Biochemist: The target is an Mtc1 family protein from Actinomycetota: MAWTWRFEKSDGTEVQPAVEPEEFSTQGDAESWIGEVWRELREGGADQVFLYEDGGRVYGPMSLHAEG

The starting design is a 90-residue minibinder: SLEKILREVEDLIYGIAALGDMPSQMISSLAKRIAKDIKEENLESSKIKQEIINKAESIIMNAKKPNQAEAILKDLREIRKILKKLIANQ

Where do they meet?

Structural biologist: The structures here are computed, and every verdict on binding is a prediction drawn from them, not a measurement. Two binder helices and their connecting loop cover the target's helical stretch from Gln27 to Arg42, plus a loop carrying Met62, Leu64 and His65.

Biochemist: For the first round, should I expect binder Met22 to Arg to leave binding intact, or change it?

Structural biologist: Change it, for the worse, the prediction says. Met22, in the binder's loop, rests against target Trp38. Arginine yields no reliable pose, so I can only infer that a charge suits this spot poorly.

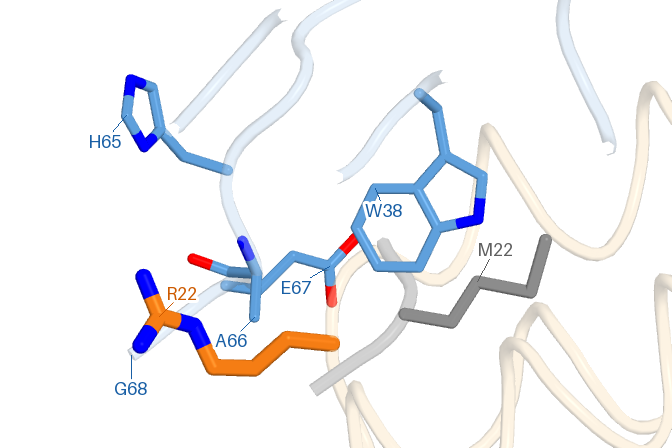
Met22 to Arg overlaid on the earlier pose, with the old side chain gray, the new one orange, and target residues including Trp38 and His65 blue. These views use one predicted model apiece and draw its polar contacts as dashes; the text goes by what most predictions agree on, which may be fewer bonds.

Biochemist: Your verdict on Asp11 to Ile: tighter, looser or the same?

Structural biologist: Much tighter, as modelled, making this the current lead. On the binder's first helix, aspartate touches only target Gly35, while isoleucine spans Ser32, Gly35 and Glu36. It probably covers the surface that glycine leaves open and removes a negative charge near Glu36. Elsewhere, binder Ser29 gains hydrogen bonds to target Glu31 and Tyr59, while binder Glu8 loses one to Ser32.

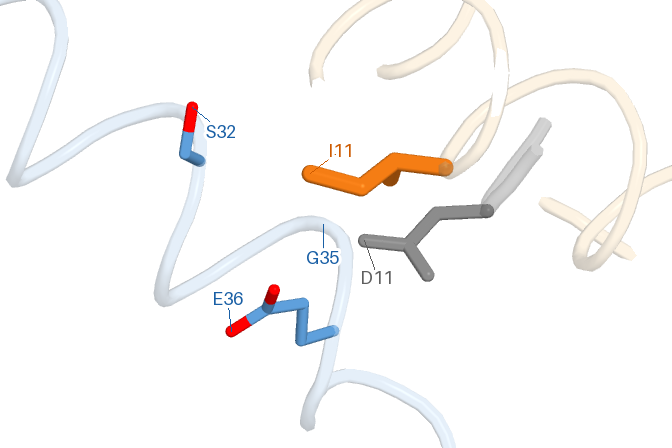
Asp11 to Ile beside target Ser32, Gly35 and Glu36.

Biochemist: Does Pro23 to Leu raise, lower or preserve binding?

Structural biologist: It is predicted to lower it sharply. This loop proline nestles among target Trp38, Leu64 and His65, and with leucine the binder cannot be placed confidently. Proline's ring may hold the loop in shape.

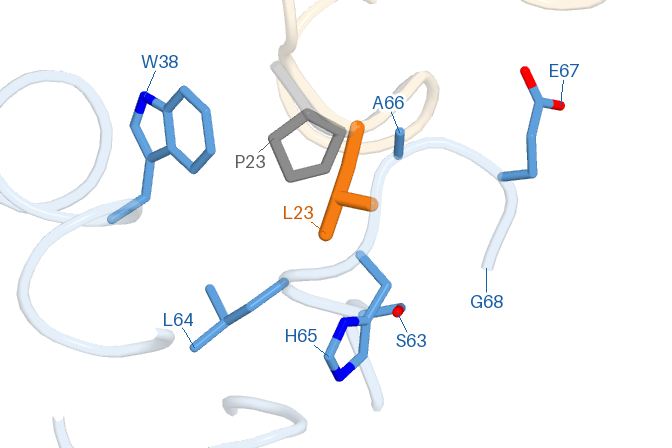
Pro23 to Leu overlaid on the earlier pose, near target Trp38, Leu64 and His65.

Biochemist: Would Gln25 to Met change binding?

Structural biologist: Yes, much for the worse in the prediction. From the binder's second helix, Gln25 lies against target Met62 and hydrogen-bonds to the backbone of Ser63. Methionine lacks the amide for that bond, a plausible cause, though the variant's pose is uncertain.

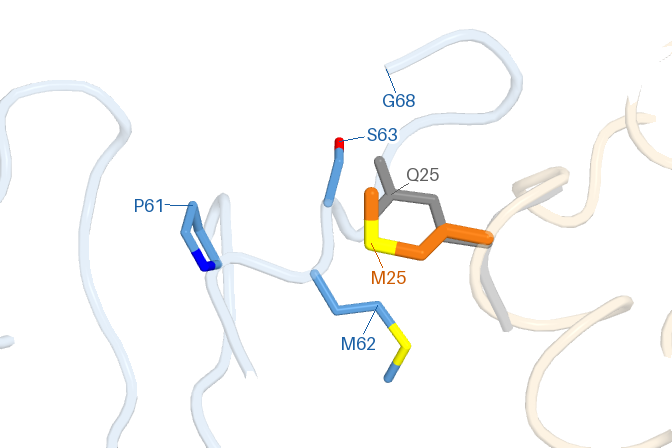
Gln25 to Met overlaid on the earlier pose, near target Pro61, Met62 and Ser63.

Biochemist: Ser29 to Ile: tighter, looser or the same?

Structural biologist: Tighter, by prediction, so it joins Ile11 in the current lead. This second-helix position trades hydrogen bonds with target Glu31 and Tyr59 for packing against both, and against Met62. Nonpolar coverage seems worth more here than those bonds.

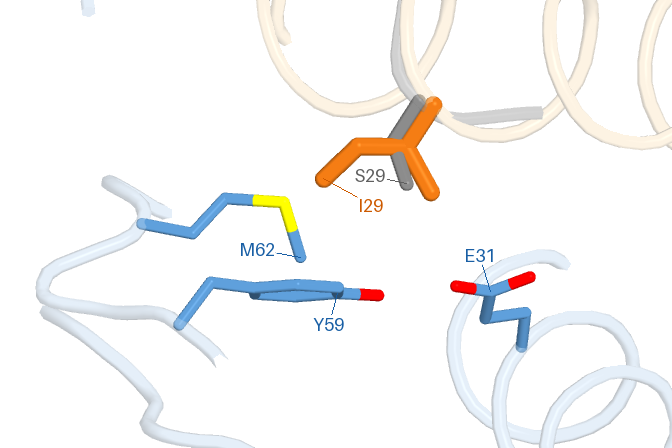
Ser29 to Ile beside target Glu31, Tyr59 and Met62.

Biochemist: Does Leu30 to Thr raise, lower or preserve binding?

Structural biologist: It lowers predicted binding greatly. Leucine reaches from the second helix to target Glu31, whereas threonine keeps no consistent contact. It is probably too short, and it is also less favorable in a helix.

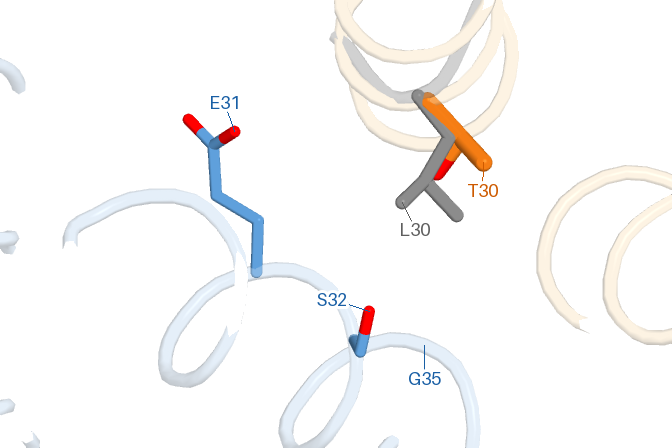
Leu30 to Thr near target Glu31, Ser32 and Gly35.

Biochemist: Should Glu8 to Met leave binding intact, or change it?

Structural biologist: Leave it about intact, as computed, so the current lead keeps Glu8. That first-helix glutamate only grazes target Ser32, while methionine lies against Glu31 and Ser32. Binder Asp21 also gains a salt bridge to target Arg39. The added contacts bring no evident benefit.

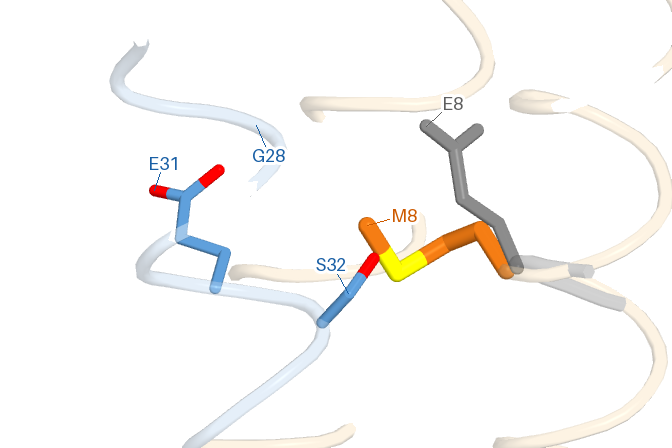
Glu8 to Met near target Gly28, Glu31 and Ser32.

Biochemist: What is the verdict on Met26 to Ile?

Structural biologist: Tighter in the model, and the current lead takes it on. Methionine on the second helix touches target Ile34, Trp38 and Met62. Isoleucine keeps only the latter two, and binder Asp21 loses contact with Trp38. The contacts don't explain the gain, though a less flexible side chain may cost less to fix in place.

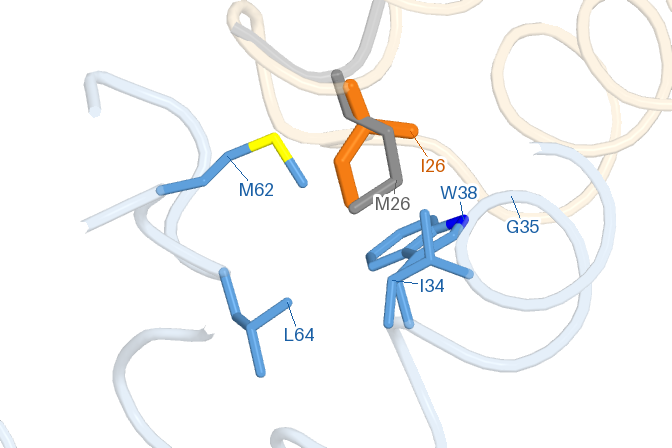
Met26 to Ile near target Ile34, Trp38 and Met62.

Biochemist: Does Met22 to Trp raise, lower or preserve binding?

Structural biologist: The prediction lowers it steeply. Tryptophan keeps the contact with target Trp38 and adds Gly35, so lost contact isn't the explanation. Perhaps the bulky ring fits the loop less comfortably than methionine.

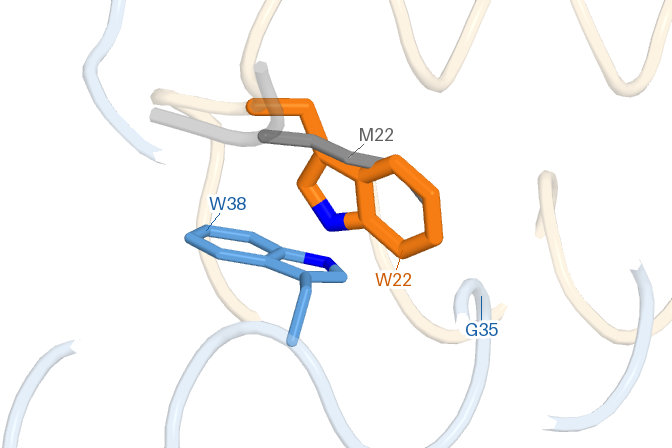
Met22 to Trp beside target Gly35 and Trp38.

Biochemist: Should I expect Ile11 to Arg to change binding?

Structural biologist: Expect a large change for the worse. Arginine still meets target Gly35 and Glu36 but gives up Ser32. Although binder Glu8 picks up Ser32, binder Arg7 loses its salt bridge to Glu36. The two arginines, a helical turn apart, may interfere with each other.

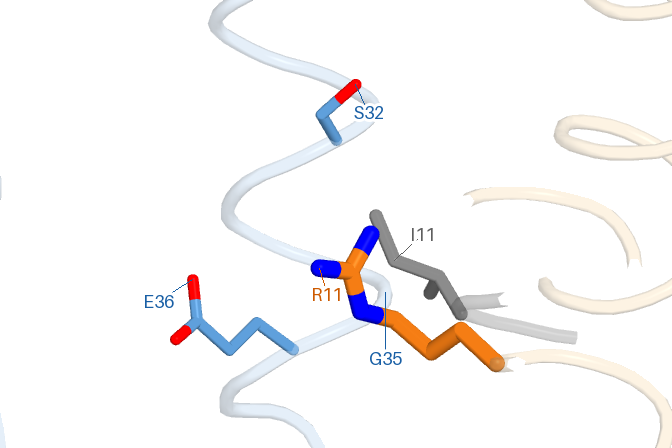
Ile11 to Arg near target Ser32, Gly35 and Glu36.

Biochemist: And Ile11 to His: tighter, looser or the same?

Structural biologist: Far looser, as modelled. Histidine touches and hydrogen-bonds to target Glu36, but isoleucine's contacts with Ser32 and Gly35 disappear, as does binder Arg7's salt bridge. Aspartate, arginine and histidine all trail isoleucine, suggesting this patch prefers nonpolar packing.

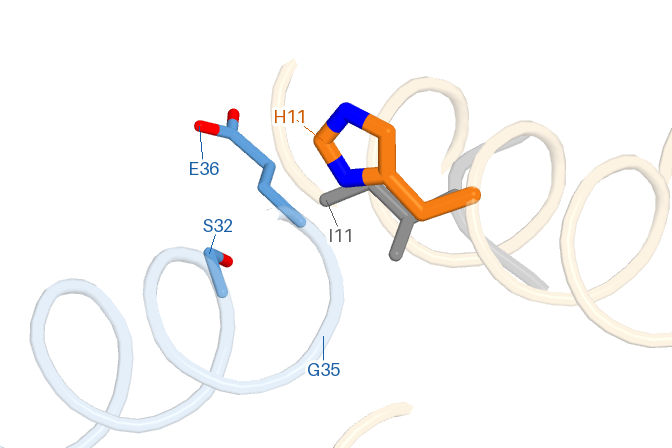
Ile11 to His near target Ser32, Gly35 and Glu36.

Biochemist: Does Met22 to Leu raise, lower or preserve binding?

Structural biologist: It lowers computed binding greatly. Both side chains touch target Trp38, so the contacts offer no clear reason. With arginine and tryptophan also worse, I infer a need for methionine's combination of slimness, flexibility and nonpolar character.

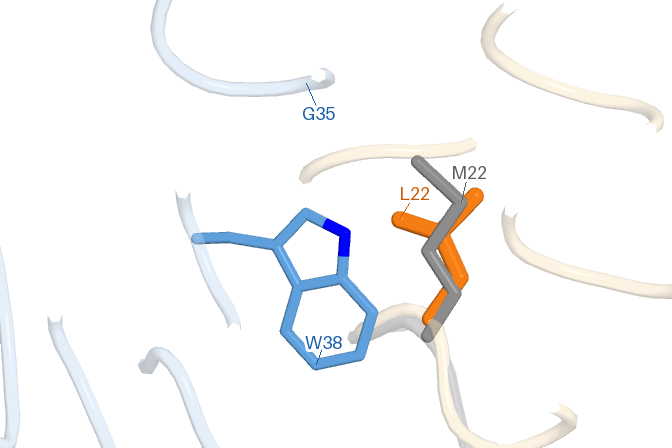
Met22 to Leu near target Gly35 and Trp38.

Biochemist: Would Pro23 to Tyr leave binding intact, or change it?

Structural biologist: Change it, with a large predicted loss. Proline's fit against target Trp38, Leu64 and His65 gives way to no dependable pose. Tyrosine may be too large, or may leave the loop too loose.

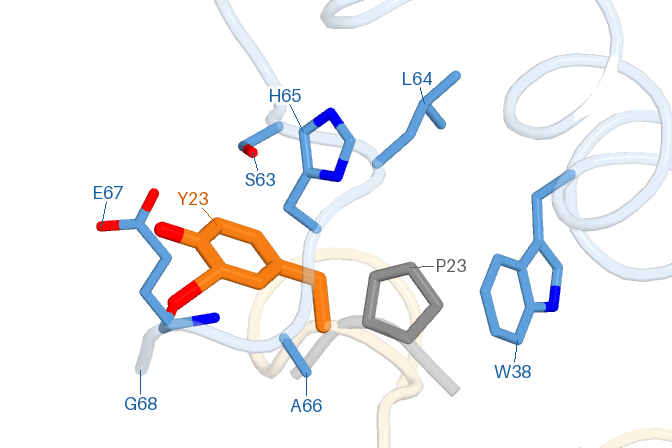
Pro23 to Tyr overlaid on the earlier pose, near target Trp38, Leu64 and His65.

Biochemist: In the next round, is Lys4 to Asp tighter, looser or the same?

Structural biologist: About the same, by prediction, and Lys4 stays. In the current lead, this first-helix lysine merely brushes target Thr26, Gly28 and Asp29, and aspartate makes no lasting contact. The position looks peripheral. Binder Asp21 also loses its salt bridge to target Arg42, without apparent cost.

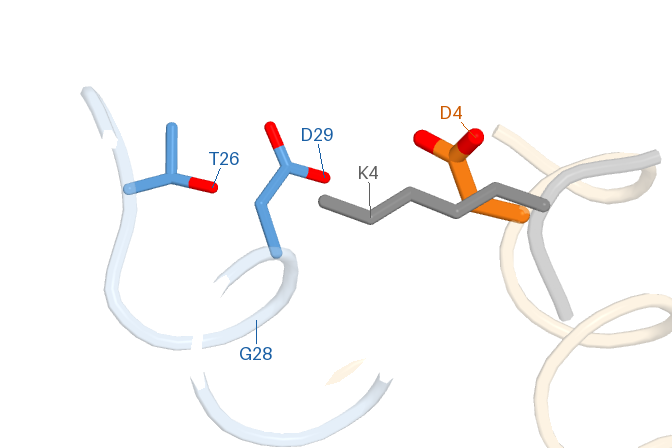
Lys4 to Asp near target Thr26, Gly28 and Asp29.

Biochemist: Does Pro23 to Gln raise, lower or preserve binding?

Structural biologist: Lowers it substantially in the model. Glutamine still touches target Trp38, Leu64 and His65, but binder Leu19 loses Trp38 and binder Arg7 loses its bridge to Glu36. All three substitutions here fit the idea that proline shapes the loop for its neighbors.

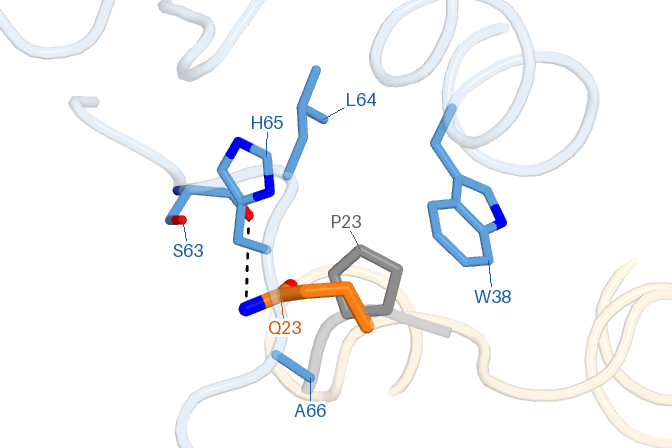
Pro23 to Gln beside target Trp38, Leu64 and His65.

Biochemist: Should I expect Leu30 to Arg to leave binding intact, or change it?

Structural biologist: Expect it to change much for the worse. Where leucine leans on target Glu31, arginine touches Gly35 and hydrogen-bonds to its backbone. The pose shifts, and although new salt bridges form, binder Ile11 loses target Ser32 and Gly35, and binder Arg7 loses Glu36. Accommodating arginine apparently disturbs better packing.

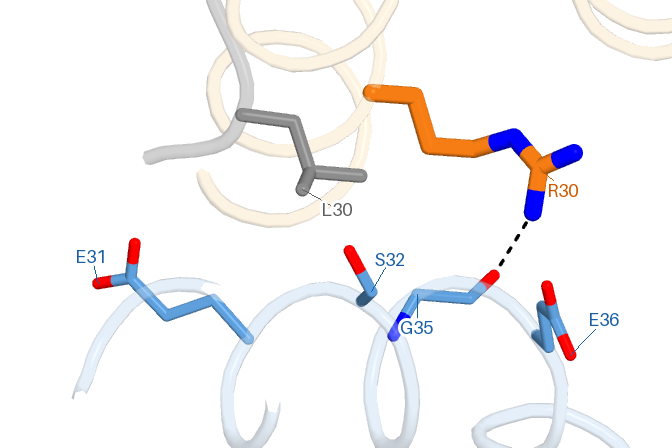
Leu30 to Arg near target Glu31, Ser32, Gly35 and Glu36.

Biochemist: Which design ranks best overall?

Structural biologist: The one combining Asp11 to Ile, Ser29 to Ile and Met26 to Ile. It has a confidently modelled interface and is predicted to bind far better than the start: SLEKILREVEILIYGIAALGDMPSQIISILAKRIAKDIKEENLESSKIKQEIINKAESIIMNAKKPNQAEAILKDLREIRKILKKLIANQ

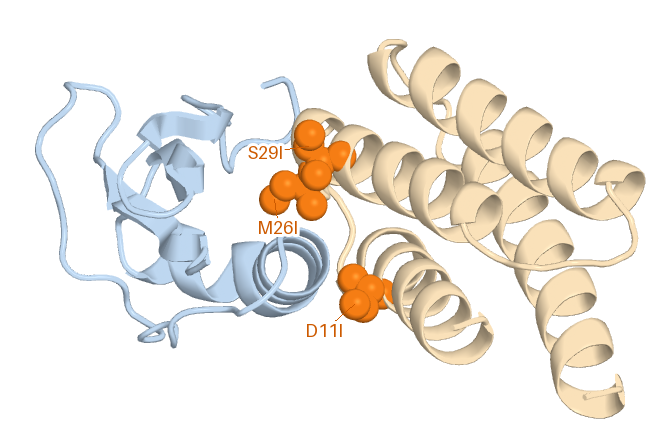
The whole final complex, with the target pale blue, the binder pale orange, and the substituted Ile11, Ile26 and Ile29 as orange spheres.

Biochemist: So what does this target want from a binder?

Structural biologist: The predictions favor nonpolar packing from both binder helices: Ile11 over target Ser32, Gly35 and Glu36, Ile26 against Trp38 and Met62, Ile29 against Glu31 and Tyr59, and Leu30 against Glu31. They also favor keeping the binder's flexible Met22 and rigid Pro23 beside target Trp38, and its Gln25 amide at the backbone of target Ser63.

Binder Arg7, Asp21 and Arg33 form salt bridges with target Glu36, Arg42 and Glu31, respectively, though no substitution tests them directly. Binder positions 4 and 8 each tolerate the one change tried. The predictions argue against charged or polar residues at 11 and 30, against replacing Met22, Pro23 or Gln25, and against assuming that an added contact means a better design.